User: The target is sterol carrier protein 2 from Arabidopsis thaliana: MANTQLKSDAIMDMMKEHLSTDAGKEVTEKIGLVYQINIAPKKLGFEEVTYIVDLKKGEVTKGKYEGGKVDATFSFKDDDFVKVATGKMNPQMAFIRGAMKIKGSLSAAQKFTPDIFPKPSKL

The starting design is a 94-residue minibinder: SAADLDRIMNALVSALKQYEREVAAVSSSGLSKEEKKRRYREIRVKYLGKIDELMRALEKIDVKPSEREAAREYLNFFHNNVIKQLKELSDALD

The two are predicted to dock like this:
Amino acid sequence: MANTQLKSDAIMDMMKEHLSTDAGKEVTEKIGLVYQINIAPKKLGFEEVTYIVDLKKGEVTKGKYEGGKVDATFSFKDDDFVKVATGKMNPQMAFIRGAMKIKGSLSAAQKFTPDIFPKPSKL
Amino acid sequence: SAADLDRIMNALVSALKQYEREVAAVSSSGLSKEEKKRRYREIRVKYLGKIDELMRALEKIDVKPSEREAAREYLNFFHNNVIKQLKELSDALD
């Protein structure tokens, strides 16, 4: 894929593939929520690219959620999302340090676990 | 309320930021090993106290039980992180 704007684009593609596996379907069934993930190239709140991680359908899409209200929204800088997705930064630490901002239900946000991402060997 | 919960979580984020600055100042200082260990213990007491205050405040606000439990988990995570990190830093001086 030529000229990817974000490192996170590749991670989202891998997540989409992961969600089609047996392990990914188990995660989808377990969580059953819809998340929005905003990725900023450099500075939170600026030039953000929006992804929808739909764990009711097992889908990852770019752009606005058409199904109404998401259960939680996460916002990251691109580099910080990569750290979280690759296990280099704990999601709870990311939130407490302000690297990950959360809007919506905190309880829904806490179900956003490493199981959503493929195993590190694939990243 | 949702606003009260936001205030608690913002206070947690601010406390962690301040905690990290204080730990870094001790770690990078020219203090003796024994003085650094003493300062780490003081930081632990201070920030576990701040977390306890936030936990008490959390129990008093009007929010859904699921949101209260989620917030409690973040407070517990910070609590455990302070204990673990300061123990590791203190042990590394030996």

What is the site like?

Expert: It is mostly helical. The target's hydrophobic Met93, Phe95, Ile96 and Leu106 lie among polar Asn90, Gln92, Ser105, Ser107 and Gln110 and positively charged Arg97. The starting binder has no reliable predicted placement on the target. Every structure and effect on binding here comes from computation, not experiment.

User: Would the Val13Tyr + Ala70Thr variant bind more weakly than the start, or more strongly?

Expert: Probably neither; the predictions are equally poor. Both substitutions add bulk and a hydroxyl, on binder helices 1 and 3 respectively, but no definite interface emerges.

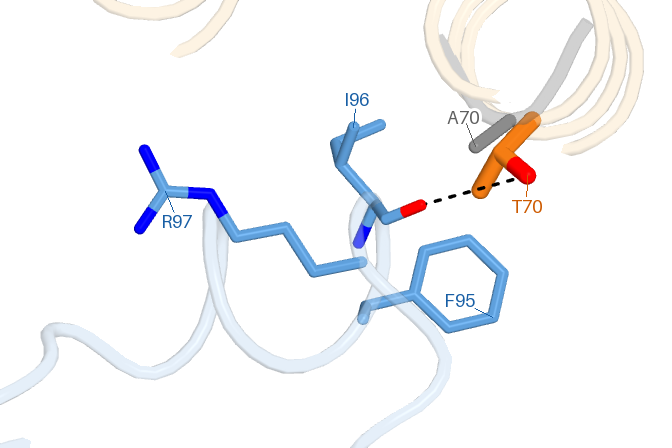
Ala70Thr is overlaid near target Phe95, Ile96 and Arg97, with the old side chain gray, the new orange and target residues blue. Each close-up shows one of several predicted models, with close polar atoms joined by dashes; some don't hold up in repeat predictions, and the text doesn't count them.

User: Would Val13Ser + Ser66Glu + Phe77Tyr compromise the binder's hold?

Expert: Unlikely; the predicted hold stays just as poor. Helix 1 becomes more polar and helix 3 gains an acid and a phenol, without settling the binder anywhere.

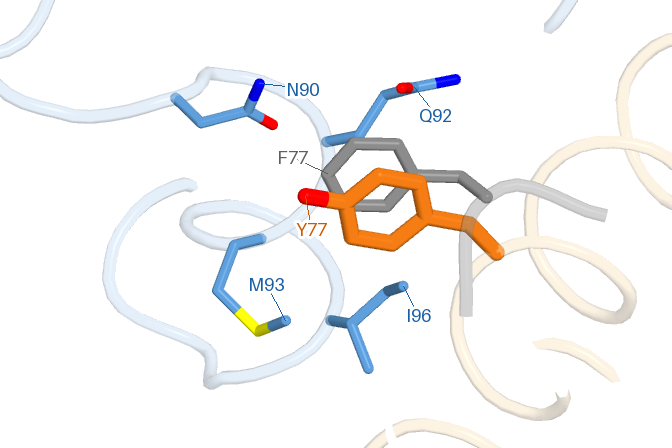
Phe77Tyr appears with target Asn90, Gln92, Met93 and Ile96.

User: What happens to affinity with Met9Leu + Glu73Lys?

Expert: Predicted affinity holds steady. A branched hydrophobe on helix 1 and a charge reversal on helix 3 leave the placement uncertain.

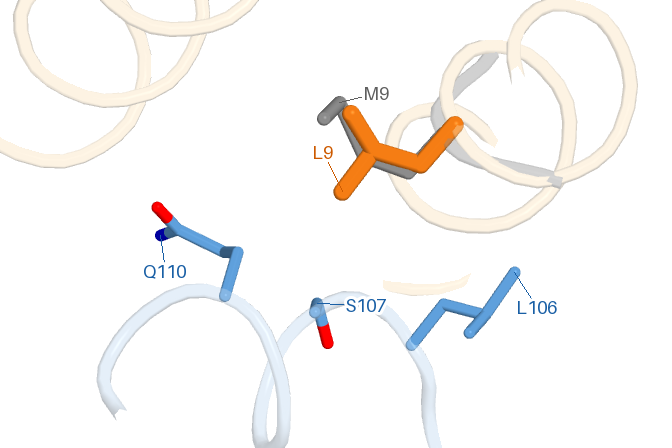
Met9Leu is overlaid near target Leu106, Ser107 and Gln110.

User: Is Met9Leu alone enhancing, neutral or detrimental?

Expert: Neutral, by prediction. Leucine is less flexible than methionine but still greasy, and neither version yields contacts trustworthy enough to compare.

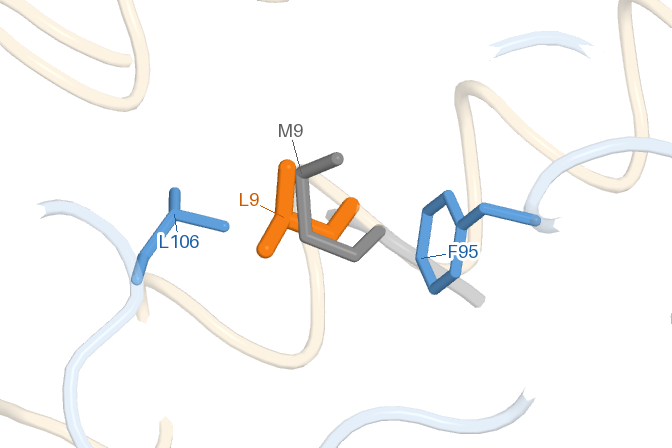
Met9Leu appears with target Phe95 and Leu106.

User: How does Leu12Trp + Glu20Trp + Phe77Thr change affinity?

Expert: It is predicted to leave it unchanged. Helix 1 gains two large aromatics and helix 3 loses a ring, with the docking still unresolved.

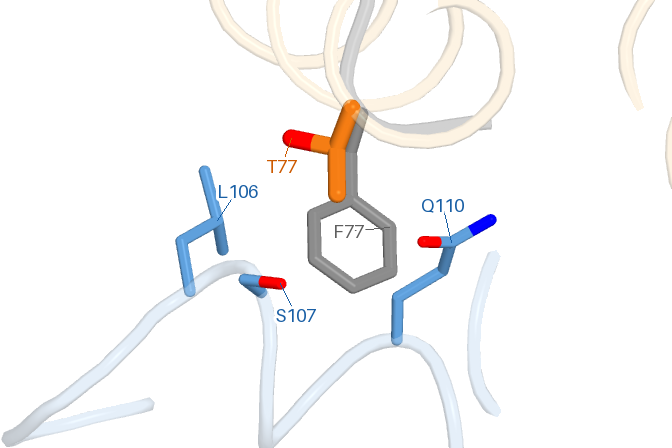
Phe77Thr is overlaid near target Leu106, Ser107 and Gln110.

User: Would Leu16Glu + Ala70Gln bind more weakly or more strongly?

Expert: Roughly equally, in the model. Charging a hydrophobic spot on helix 1 and lengthening a side chain on helix 3 produce no dependable fit.

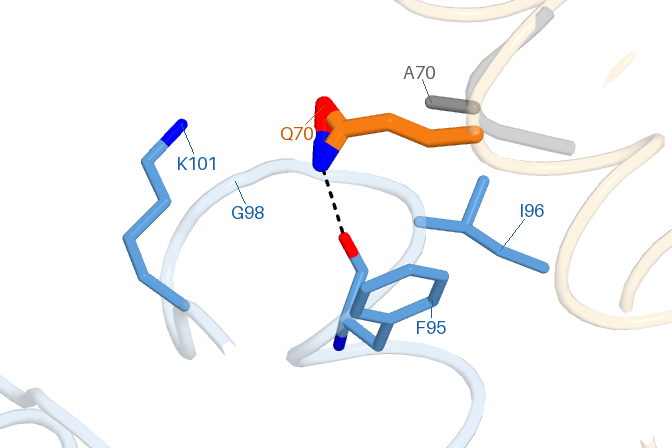
Ala70Gln is overlaid near target Phe95, Ile96 and Lys101.

User: Would Val13Ser + Glu20Arg + Glu53Ser compromise the hold?

Expert: Unlikely; the computed hold remains as poor as before. Removing acids from helices 1 and 2 and adding arginine makes the binder more positive, yet its position stays undefined.

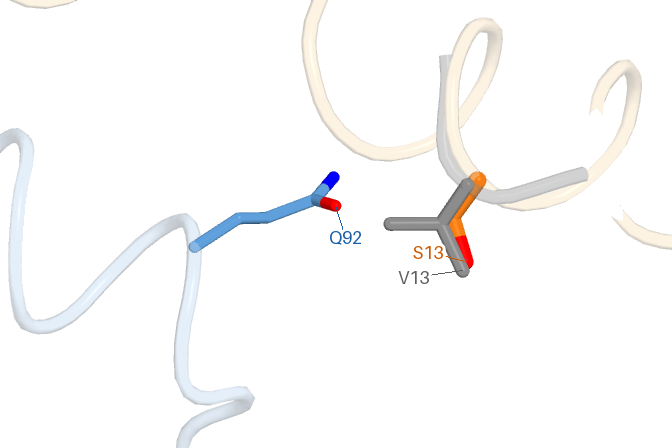
Val13Ser is overlaid near target Gln92.

User: What happens to affinity with Asp52Glu + Phe77Leu + Asn81Glu?

Expert: Modelled affinity holds steady. An acid on helix 2 lengthens, while helix 3 loses a ring and gains a negative charge. No credible complex results.

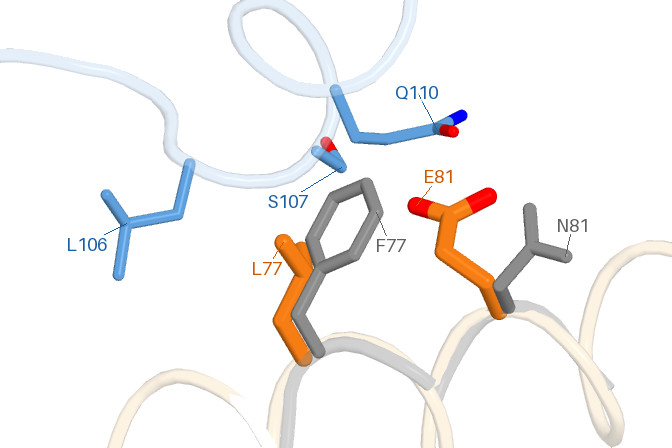
Phe77Leu + Asn81Glu is overlaid near target Leu106, Ser107 and Gln110.

User: How would you classify Leu16Gln?

Expert: As neutral in the predictions. Swapping this helix 1 hydrophobe for an amide gives no clear binding mode, so the start remains the incumbent.

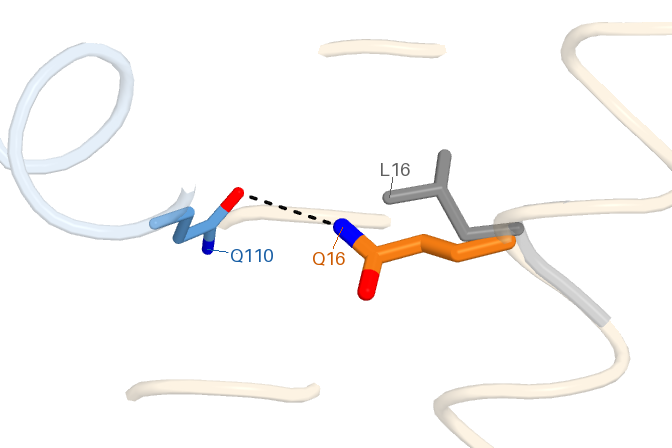
Leu16Gln is overlaid near target Gln110.

User: How does Val13Ser + Glu20Arg + Asn81Tyr change affinity?

Expert: It is predicted to raise it, making this the incumbent. The previously unplaced binder now docks. On helix 1, Arg20 hydrogen-bonds to the backbone of target Ile96 and rests against Arg97, while Ser13 grazes target Phe95. On helix 3, Tyr81 covers target Met93 and Ile96.

The earlier round with Ser13 and Arg20 brought no gain, which suggests that the tyrosine ring helps by burying hydrophobic surface. That round also changed Glu53, however, so the credit is uncertain.

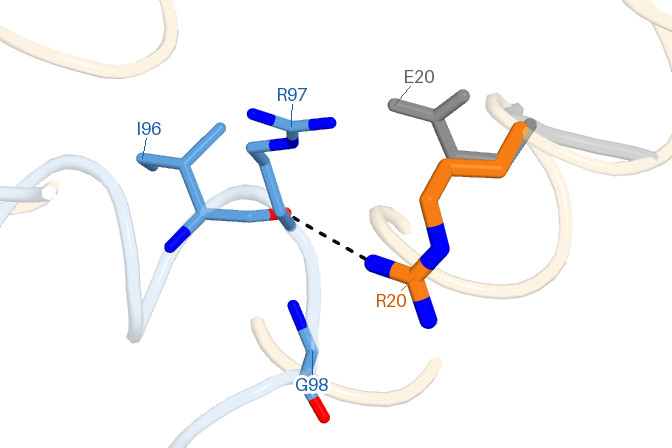
Glu20Arg is overlaid near target Ile96, Arg97 and Gly98.

User: Would the Leu16Phe variant bind more weakly than this incumbent, or more strongly?

Expert: Far more strongly, by prediction, and it is carried forward. Binder Leu16 lies against target Phe95 and Ile96, whereas Phe16 spans Met93, Ile96 and Arg97. The broad ring probably covers this patch more fully, and as the only substitution it earns the credit.

Other contacts shift too. Binder Tyr74 trades target Ile102 for Gln92, and binder Phe77 reaches target Asn90. Binder Arg20 loses its hydrogen bond and packing, ending up close to the like charge of target Arg97.

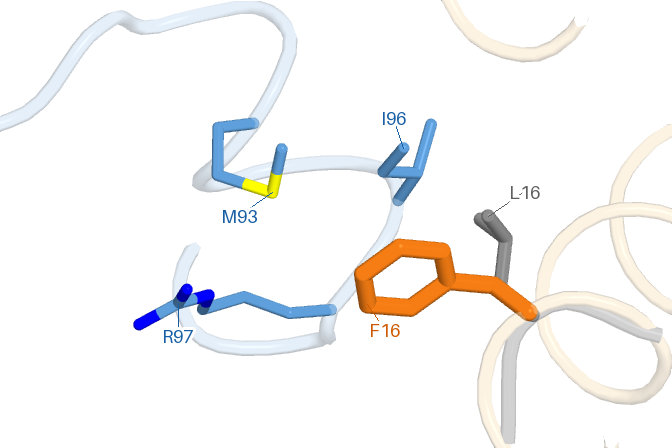
Leu16Phe is overlaid near target Met93, Ile96 and Arg97.

User: Would Asp6Arg + Arg20Glu + Tyr81Asn compromise the hold?

Expert: Unlikely; the predicted hold tightens, and all three are kept. Binder Glu20 packs against target Arg97 and forms a salt bridge with it. Turning repulsion into attraction is a plausible cause, though it is not isolated.

Position 6 on helix 1 makes no lasting contact either way, and Asn81 only brushes target Met93, where tyrosine packs. Binder Ser13 gains a hydrogen bond to the backbone of target Ile96, while binder Lys17 nears the similarly charged target Lys101.

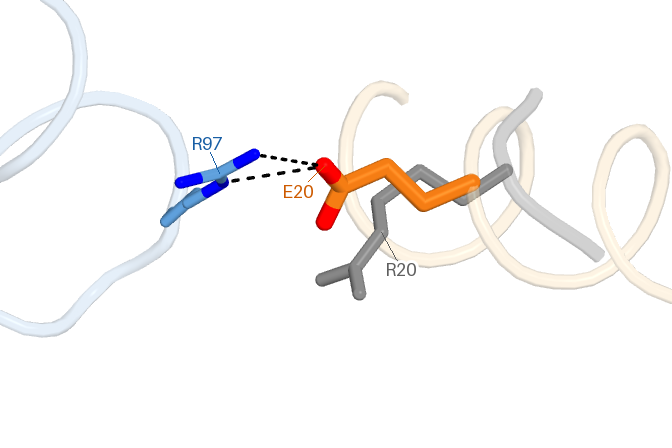
Arg20Glu appears with target Arg97.

User: What happens to affinity with Leu5Trp + Leu12Phe + Tyr74Asn?

Expert: Predicted affinity falls sharply, so the incumbent stays. Its Leu5 and Leu12, on helix 1, meet target Leu106 and Ile96 respectively, and its Tyr74, on helix 3, lies across target Gln92, Phe95 and Gln110. The variant has no reliable placement. The larger rings may crowd the interface, or short, polar asparagine may leave a gap where tyrosine sits.

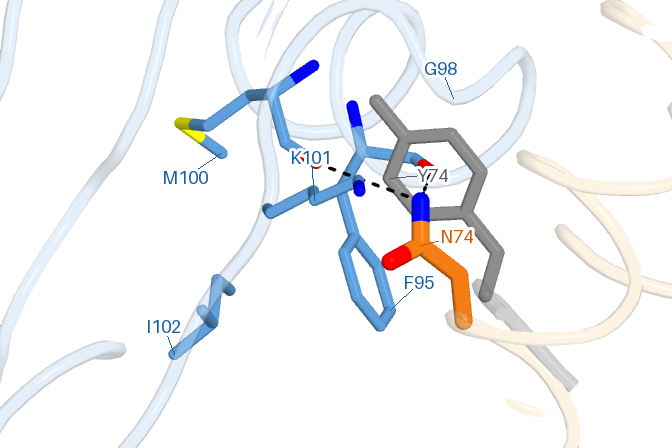
Tyr74Asn is overlaid near target Phe95, Met100, Lys101 and Ile102.

User: Is Glu67Tyr + Ala70Gln enhancing, neutral or detrimental?

Expert: Strongly detrimental in the model, and it is dropped. On the incumbent's helix 3, Glu67 hydrogen-bonds to target Ser105 and Ser107 and to the backbone of Leu106 and Ser107. Binder Ala70 nestles against target Leu106 and Ser107, its backbone bonding to Gln110. The variant no longer docks convincingly. Tyrosine probably cannot replace a carboxylate that accepts several hydrogen bonds, and glutamine may not fit alanine's space.

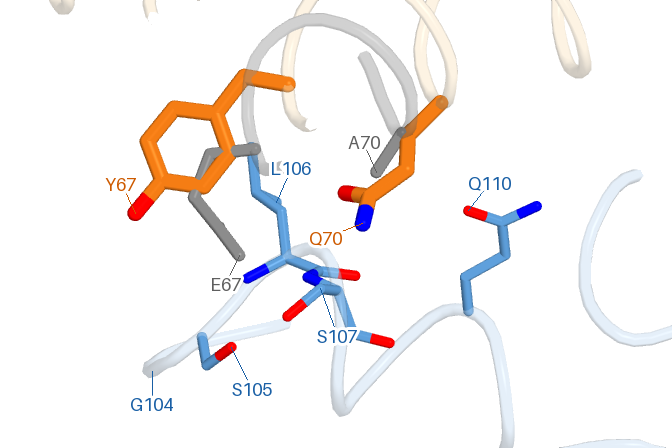
Glu67Tyr + Ala70Gln appears with target Ser105, Leu106, Ser107 and Gln110.

User: How does Leu12Val + Ser13Val + Phe16Gln change affinity?

Expert: It is expected to lower it greatly, so the incumbent stands. All three incumbent residues engage target Ile96, Leu12 and Phe16 by packing and Ser13 by a hydrogen bond, while the variant's position is uncertain. Losing the ring at 16 is a likely cause, given its earlier effect, and shortening Leu12 may contribute.

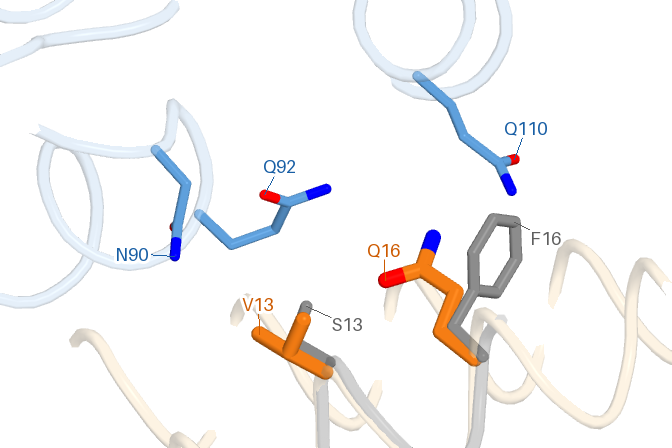
Ser13Val + Phe16Gln is overlaid near target Asn90, Gln92 and Gln110.

User: Would Ser13Val + Glu73Lys bind more weakly or more strongly?

Expert: Much more strongly, the predictions say, and it becomes the incumbent. Binder Val13 gives up serine's hydrogen bond to pack against target Phe95 and Ile96, which plausibly suits these hydrophobic neighbours better. Binder Lys73 lies along target Gln110, whereas Glu73 only skims Gln92 and Gln110.

Binder Lys17 no longer sits near target Lys101, although binder Glu20 and Phe77 lose their packing with target Arg97 and Asn90 respectively. Neither substitution can be credited alone.

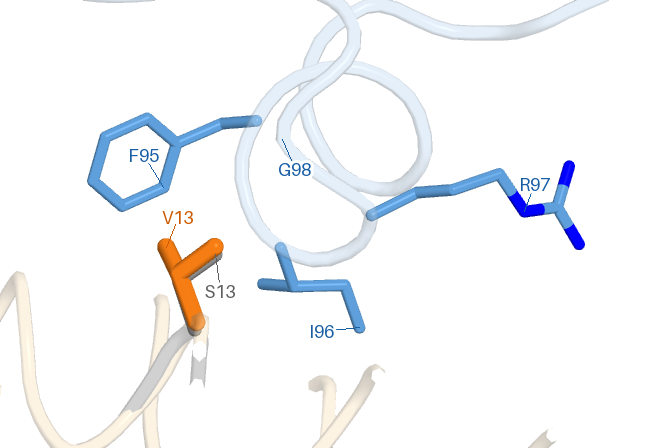
Ser13Val appears with target Phe95, Ile96, Arg97 and Gly98.

User: Would Ala70Trp compromise the hold?

Expert: Yes, severely by prediction, so alanine stays. Tryptophan contacts target Phe95, Leu106 and Gln110 but lacks alanine's contact with Ser107 and backbone bond to Gln110. Binder Met9 loses target Leu106, and binder Glu67 loses its hydrogen bond and packing with target Ser105. Binder Lys17 again approaches target Lys101.

New hydrogen bonds from binder Arg6 to the backbone of target Ile102 and Gly104 do not make up for this. The bulky ring seems to lever a close fit out of position.

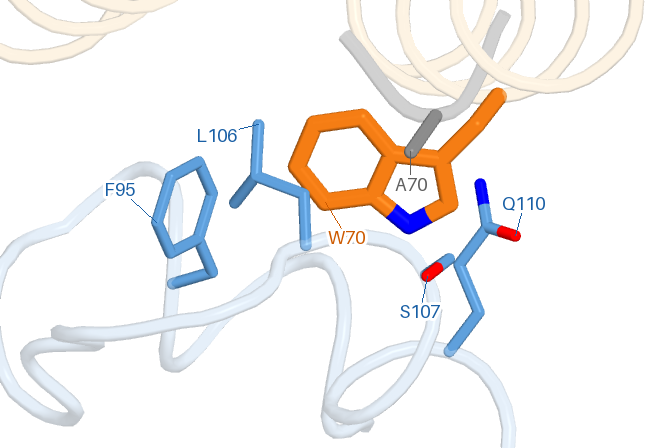
Ala70Trp appears with target Phe95, Leu106, Ser107 and Gln110.

User: What happens to affinity with Val13Ser + Phe16Leu + Ala70Gly?

Expert: Computed affinity falls steeply, and the incumbent remains. Each substitution trims a packing side chain: Val13 and Phe16 around target Ile96, and Ala70 at target Leu106 and Ser107. No dependable interface is left, probably because less hydrophobic surface can be buried. Glycine may also loosen helix 3.

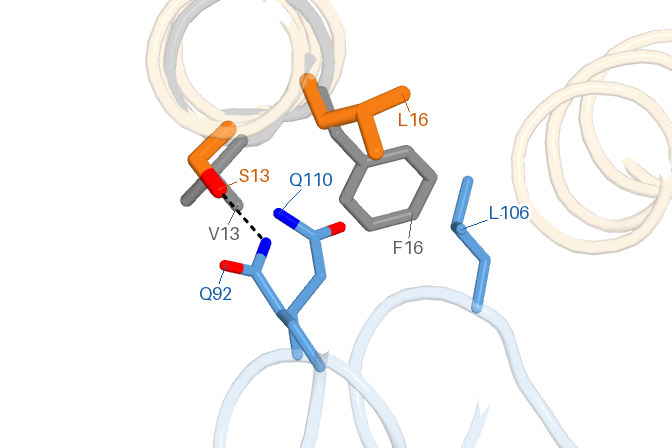
Val13Ser + Phe16Leu is overlaid near target Gln92, Leu106 and Gln110.

User: Which design is best overall?

Expert: The incumbent, which differs from the start by Asp6Arg + Leu16Phe + Glu73Lys and is predicted to bind far better: SAADLRRIMNALVSAFKQYEREVAAVSSSGLSKEEKKRRYREIRVKYLGKIDELMRALEKIDVKPSEREAARKYLNFFHNNVIKQLKELSDALD

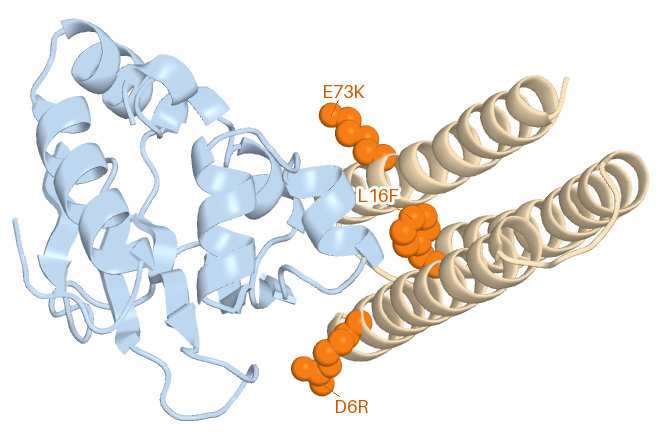
The whole complex shows the target in pale blue and the binder in pale orange, with side chains that differ from the start as orange spheres.

User: What does this target want from a binder?

Expert: The predictions favor a hydrophobic face on helix 1, with Leu5, Met9, Leu12, Val13 and Phe16 covering target Met93, Phe95, Ile96 and Leu106. The aromatic ring at 16 has the clearest support. Beside that face, an acid at binder position 20 complements target Arg97.

On helix 3, they favor a carboxylate at 67 for target Ser105 through Ser107, a small alanine at 70, and a long lysine at 73 along target Gln110. Aromatics at 74 and 77 cover target Gln92 and its hydrophobic neighbours. Apart from 16 and 70, these preferences rest on contacts and grouped substitutions, so they are less certain.

The predictions argue against bulk at 70 and, more tentatively, against a positive charge facing target Arg97, replacing Glu67, enlarging Leu5 and Leu12, or putting smaller or polar side chains at 13, 16 and 74.